The target was an IstB-like ATP-binding domain-containing protein from Streptomyces.

Target sequence: MVSDQPTDERRTDDMSIALPAPAPPESREPVPAASPVAAVREILLRRGLDPSKAALTEDRPDSTEDYQRQVYRQAWVNSLALSGHAEYARYTLDSLDEAQFPQHLREYVGQLSAARRHNREQAKLDPEDRRILRPNILNLIAAGGVGAGKTVAAAAAGAFAVECGLMARFVSHSMYLSWLQPDNAPAGLTKVQVRERYERCDLLIVDDLCNEMDQYATNHVRTNTSDLITSRINSGRATLFTTNLNFDQVAEVLGERLASRVGNRATVLKMMGDDRRKPQRW

Starting minibinder sequence: MSLKAELLDLAADYSGYPGGNEFAVLAMAVDRKSNGNVEIVRAYVAAYEEARDRFRADPDLDPAGRIGLRMVESQLSVLNRFLRRNS

Predicted complex (target, then binder):
Amino acid sequence: MVSDQPTDERRTDDMSIALPAPAPPESREPVPAASPVAAVREILLRRGLDPSKAALTEDRPDSTEDYQRQVYRQAWVNSLALSGHAEYARYTLDSLDEAQFPQHLREYVGQLSAARRHNREQAKLDPEDRRILRPNILNLIAAGGVGAGKTVAAAAAGAFAVECGLMARFVSHSMYLSWLQPDNAPAGLTKVQVRERYERCDLLIVDDLCNEMDQYATNHVRTNTSDLITSRINSGRATLFTTNLNFDQVAEVLGERLASRVGNRATVLKMMGDDRRKPQRW
Amino acid sequence: MSLKAELLDLAADYSGYPGGNEFAVLAMAVDRKSNGNVEIVRAYVAAYEEARDRFRADPDLDPAGRIGLRMVESQLSVLNRFLRRNS
Repeated sequence: MVSDQPTDERRTDDMSIALPAPAPPESREPVPAASPVAAVREILLRRGLDPSKAALTEDRPDSTEDYQRQVYRQAWVNSLALSGHAEYARYTLDSLDEAQFPQHLREYVGQLSAARRHNREQAKLDPEDRRILRPNILNLIAAGGVGAGKTVAAAAAGAFAVECGLMARFVSHSMYLSWLQPDNAPAGLTKVQVRERYERCDLLIVDDLCNEMDQYATNHVRTNTSDLITSRINSGRATLFTTNLNFDQVAEVLGERLASRVGNRATVLKMMGDDRRKPQRW
Repeated sequence: MSLKAELLDLAADYSGYPGGNEFAVLAMAVDRKSNGNVEIVRAYVAAYEEARDRFRADPDLDPAGRIGLRMVESQLSVLNRFLRRNS
């Protein structure tokens, strides 16, 4: 396994489909036996519908990693758009000013990528020989007032993570919680699939942590935020938070224990610059 | 969300599993070749249904095969939703 994820956690087992009857013997090209994905390709070839022929002959020989990067870029752009920040897909670390800590963000993402590459190599070993590397800094908190450029900085870091080979996603904290309300998941997803998507990516950006939740913590807010954050910490998955709130304000919403976990082994970047949204004067 | 966006989101979600790379390649190929054409998507749905039925019928499917079946079924669900929107 390339990641620390079990191949089929409890939720994965629930998504398995019952097996009504034995499959016939294999009659296919040299692909892994009993592979449903390979069977689709086999059937398409048999029907003269092979979709991959032109795509596979373009710009190979390194196209497998190119395809994965394209998938990660699309998922990143989609997650920005779904959270109302589609235009942030264009930001890079090079576009940030020093008050947004571009070098710290580069180093943070770099050490995540290095740990991920190490652990992919360890997954090739027998389980008893594996030495799983945990990143020195797992979480990062981009704190600061409205207009300090926190979300832009986080978006730039996520884009860099994709280019470093990490599966990155962006989500607004309030939208994540909204999707877990009854019958409110995004089109085509179950609540289980929403949870899995945001629990299992390599880097999750949680934008506007606890924003507009400070009056009282509901069970929905505390339970679902705790499940997300705890799942990611326990599996060694990195989360970058943006927040306008200080620690005490976050603890009021989430409770002291969970707030302490957000900050434990975390780097805090305090972005204190001028409000960047003001119109240019001329 | 476009068919491309939905297919690639699913592919990204499975990138850490056995067969995830092959799933990503298949998703991209299906999107490119169909290019939103309902009849081409319908033909792909038929192939996905045959694969699904073959492996649903297998009582000895191992854990990796069960994950692969989930991948096929999730992508089939996206394709069927596209057909409903465009019929």

Every structure and binding outcome described here was predicted by computation, not measured.

Benchmarked against the starting design, the R54->A and D60->R variant ranked about equally for predicted binding. On binder helix 3, R54 had formed a salt bridge with target E42 while lying close to the like charge of target R46. Alanine gave up the attraction and the repulsion together, which may have roughly cancelled. Binder position 60, in a loop, made no lasting contact as either residue. The starting design remained the running best.

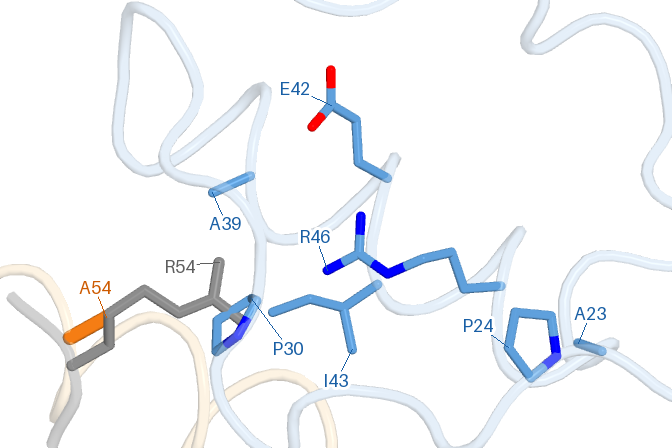
R54->A near target E42, I43 and R46, with the old side chain in gray, the new one in orange and target residues in blue. Throughout, dashed lines are the polar contacts of just the one model drawn; the text follows the consensus of the predictions, so the two can differ.

The binder with D9->E and R56->K was predicted to underperform the running best. D9, on binder helix 1, had packed against and hydrogen-bonded to target N78, made a backbone hydrogen bond with target R169, and formed salt bridges with R169 and R197. Glutamate kept the salt bridges and the hydrogen bond to N78, but lost the backbone bond with R169, and binder A5 lost its own to N78. Binder position 56 stayed off the target. The extra methylene may have disturbed a closely spaced polar network, though the pair left the cause uncertain.

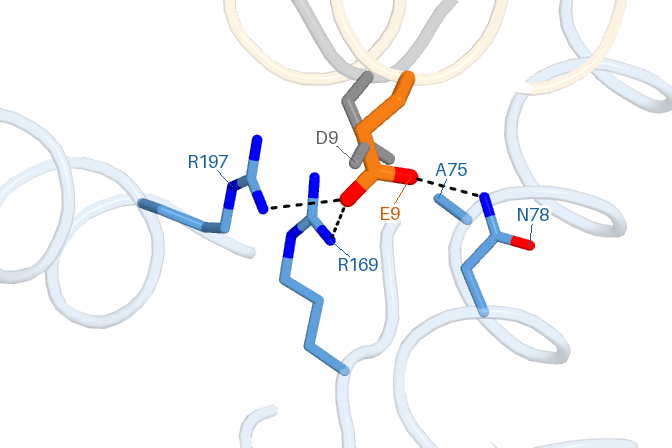
D9->E with target A75, N78, R169 and R197.

Next, D9->W was examined alone. Predicted binding was greatly diminished by it. Tryptophan lay against target Q74 and N78, but the salt bridges and hydrogen bonds of the aspartate were gone, and binder M1 and A5 came away from target N78. A bulky neutral ring was apparently a poor substitute for a carboxylate facing arginines.

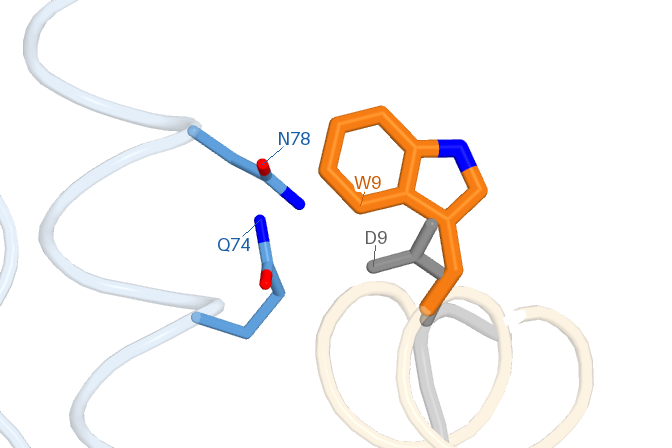
D9->W beside target Q74 and N78, with the old binder superimposed on the new pose.

The modelled interaction made by the A11->Y variant lost strength against the running best. On binder helix 1, A11 had only grazed target V71, whereas tyrosine packed against it. The binder shifted, gaining some contacts through helix 2, but its S15, M28 and A47 stopped packing against target Y72, Q70 and I43, respectively. The larger ring probably found room at the expense of the fit elsewhere.

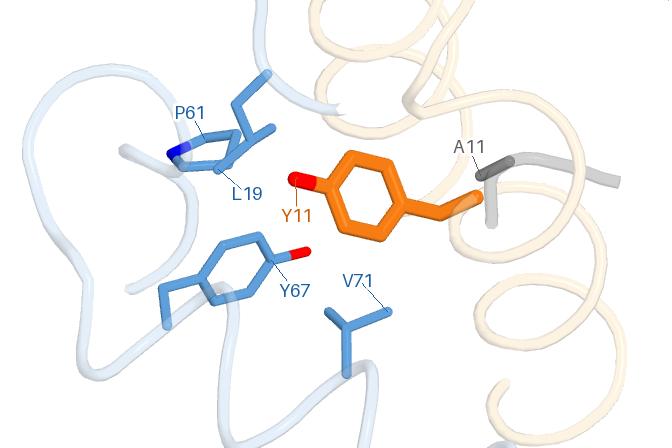
A11->Y with target L19, P61, Y67 and V71.

Checked in silico, A47->M with R70->L looked like a downgrade. On binder helix 3, methionine kept the alanine's contacts with target I43 and L44 and reached on to R47 and L49. On helix 4, however, binder R70 had formed a salt bridge with target E196, and leucine put nothing in its place. Either the lost charge pair or crowding by methionine could have been responsible.

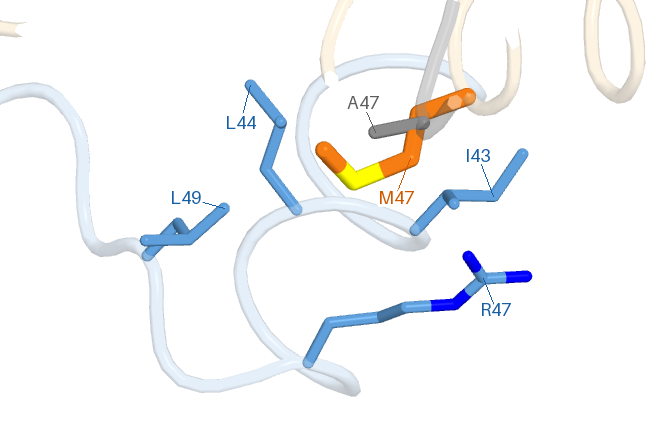
A47->M with target I43, L44, R47 and L49.

Set against the running best, the L26->K and L61->A variant ranked lower for predicted binding. L26, on binder helix 2, had rested on target V40. Lysine went instead to target D50, P51 and S52, making a salt bridge, a packing contact and a hydrogen bond, while binder A47 lost its hold on target I43 and L44. Binder loop position 61 had no persistent contact before or after. The new polar interactions may not have repaid the lost hydrophobic packing.

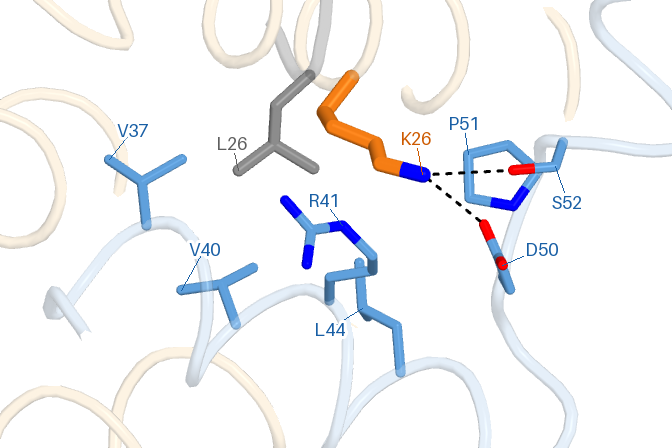
L26->K among target V40, L44, D50, P51 and S52.

The binder with Y17->N and A43->Y underperformed the running best in the predictions. Y17, in the loop after binder helix 1, had both packed against target R200 and hydrogen-bonded to it, and the shorter asparagine did neither. On binder helix 3, A43 had only skimmed target R47 and L49, and tyrosine there packed against target L19 and L49. Losing the grip on R200 was a plausible cause, although neither mutation was tested alone.

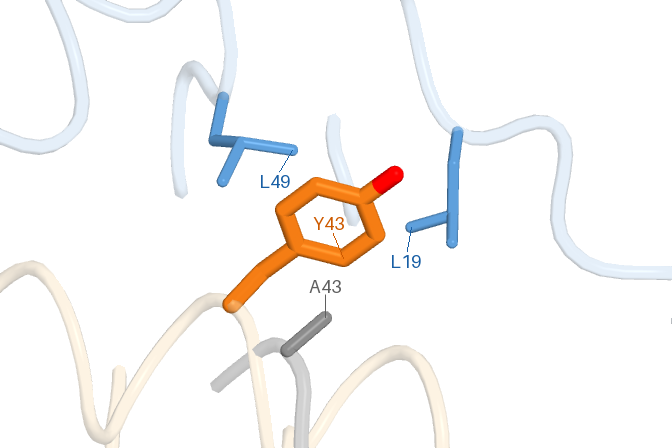
A43->Y beside target L19 and L49, with the old binder superimposed on the new pose.

R54->K and L61->F were then examined together. Predicted binding was essentially unaffected by them. Like the earlier alanine, lysine at binder position 54 made no stable contact, and phenylalanine at loop position 61 stayed clear of the target as leucine had. This again suggested that the salt bridge to target E42, with R46 so close, was worth little overall. The starting design was still the running best.

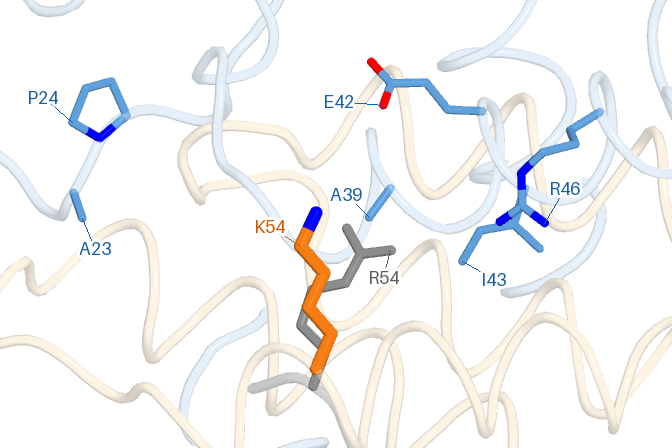
R54->K with target A39, E42, I43 and R46.

The modelled interaction made by the G16->P and V30->I variant gained strength over the running best. Neither new side chain did much directly. In the binder loop, proline brushed target R200 where glycine had made no lasting contact, and on helix 2, isoleucine lost the valine's marginal contact with target P51. The pose shifted, however, bringing binder N21 against target T64 and binder E22 against target V37 and R41. Proline restricts the backbone and may have steadied the loop leading into helix 2, while isoleucine may have altered how that helix packed. Both mutations were carried forward in the new running best.

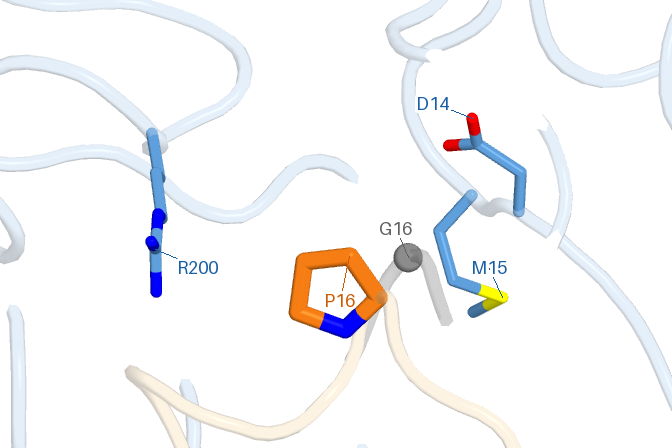
G16->P with target D14, M15 and R200.

In silico, Y44->N with V72->S looked like a severe downgrade. Y44 on binder helix 3 had packed against target L44, and V72 on helix 4 against target P36, V37 and V40. Serine lost those contacts, while asparagine moved over to target A55 and L56 and hydrogen-bonded to the backbone of A54 and L56. The recently gained packing of binder N21 and E22 disappeared too. Putting small polar residues opposite a hydrophobic surface probably unseated the binder, though the share of each mutation was unknown.

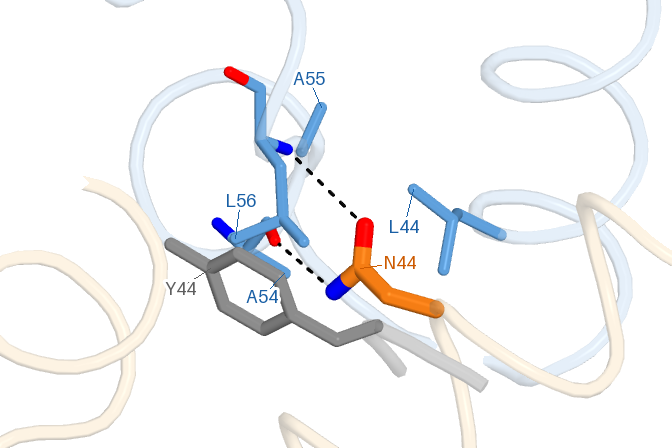
Y44->N near target L44, A54, A55 and L56, with the old binder superimposed on the new pose.

Benchmarked against the running best, the K33->D variant ranked higher for predicted binding. K33, on binder helix 2, had hydrogen-bonded to the backbone of target D50, and aspartate made no stable contact at all. Binder R32 settled against target A54, while binder E22 lost a salt bridge with target R41. These contacts did not readily explain the gain, although it belonged to this mutation alone; removing the lysine may have let the helix sit more comfortably. K33->D joined G16->P and V30->I in the running best.

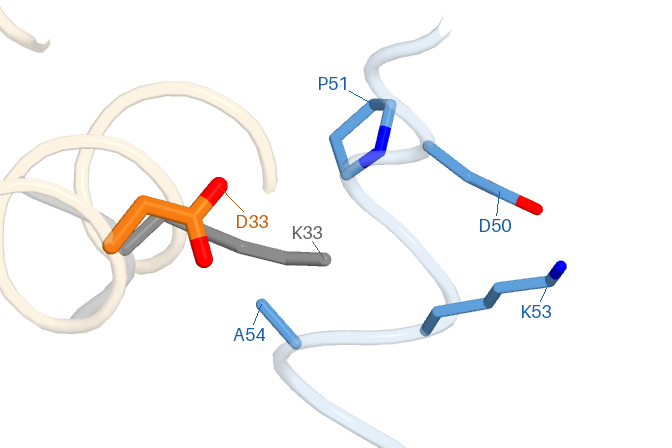
K33->D with target D50, P51, K53 and A54.

The binder with D9->E and L26->M was predicted to fall far short of the running best. As before, glutamate kept the salt bridges to target R169 and R197 but lost the backbone hydrogen bond with R169. Binder M1 and A5 left target N78, and binder D13 stopped packing against target R197. On helix 2, methionine kept the contact with target V40 and exchanged P51 for V37. Methionine may have added to the damage, but every design that replaced D9 had fared worse, suggesting that the site needed aspartate's length as well as its charge.

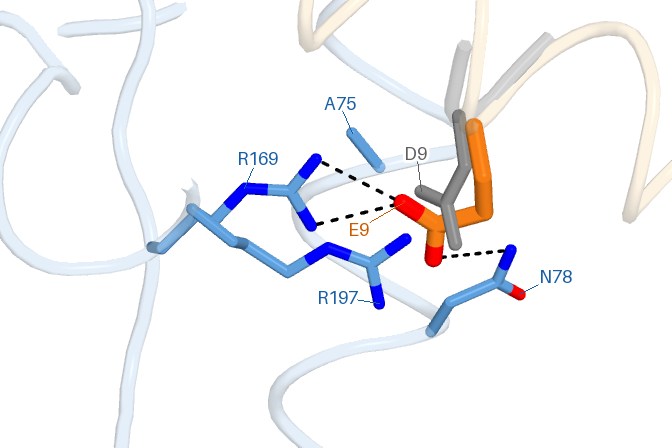
D9->E beside target A75, N78, R169 and R197.

Here G19->D and M28->V were examined. Predicted binding was left about the same. In the binder loop, G19 had only brushed target V37, whereas aspartate packed against it and hydrogen-bonded to target S35. On helix 2, valine retained the methionine's contact with target Y67 and traded Q70 for A55. Binder R32 gained contacts with target A55 and a salt bridge to D62, while binder M1 left target N78. The added contacts brought no net advantage, and neither mutation was kept.

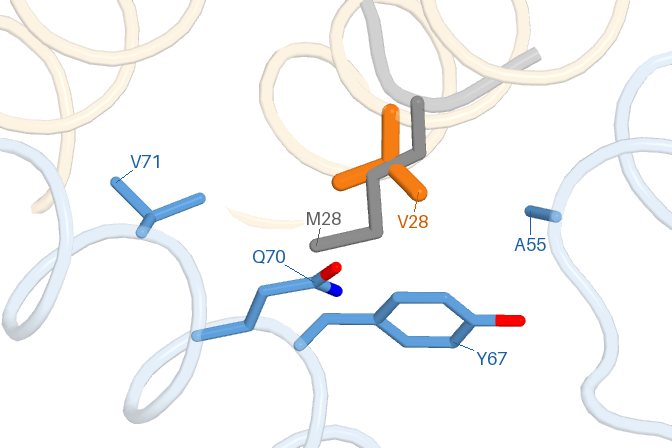
M28->V with target A55, Y67, Q70 and V71.

The modelled interaction made by the Y17->D and G19->D variant lost a great deal of strength against the running best. Binder D17 replaced the tyrosine's hydrogen bond to target R200 with a salt bridge, and binder D19 again met target S35 and V37. On contacts alone, the loss was hard to explain. Because G19->D had been tolerated beside M28->V, and the design containing Y17->N had also suffered, suspicion fell on removing the tyrosine. Repulsion between neighbouring carboxylates in the loop was another possibility.

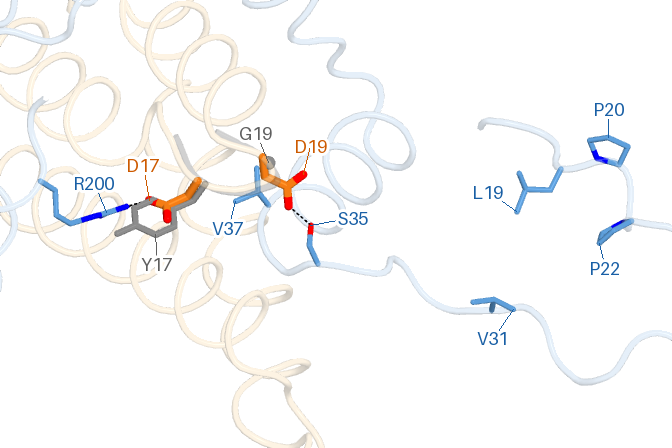
Y17->D and G19->D with target S35, V37 and R200 among the surrounding residues.

The best design overall carried G16->P, V30->I and K33->D. It ranked far above the starting design for predicted binding, and its interface was modelled with confidence.

Final sequence: MSLKAELLDLAADYSPYPGGNEFAVLAMAIDRDSNGNVEIVRAYVAAYEEARDRFRADPDLDPAGRIGLRMVESQLSVLNRFLRRNS

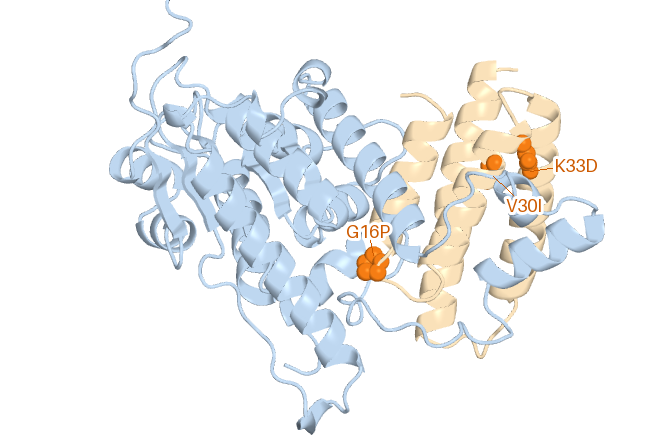
The whole final complex, with the target in pale blue, the binder in pale orange and the side chains that differ from the start as orange spheres.

Taken together, the predictions favored a binder that met both a basic patch and a hydrophobic helix on this target. Target R169 and R197 were paired with binder D9 and D13, with the short aspartate preferred at position 9, and target R200 was best served by designs that kept binder Y17. The hydrophobic face from target P36 to L44 was covered by the nonpolar and aromatic binder residues F23, L26, Y44, A47, Y48, A51, F55, M71 and V72, although several of these were never varied. Binder V25 and M28 added packing against target Y67, and alanine suited binder position 11 better than tyrosine.

The predicted gains came from positions that had little direct contact in the final design: proline at binder position 16 together with isoleucine at 30, and aspartate at 33. Binder position 54 appeared tolerant of change. The predictions disfavored designs that lengthened or neutralized D9, replaced Y17 with a small polar residue, replaced L26, or put small polar residues at 44 and 72 together. A new salt bridge or extra packing did not rescue designs that gave up those existing interactions.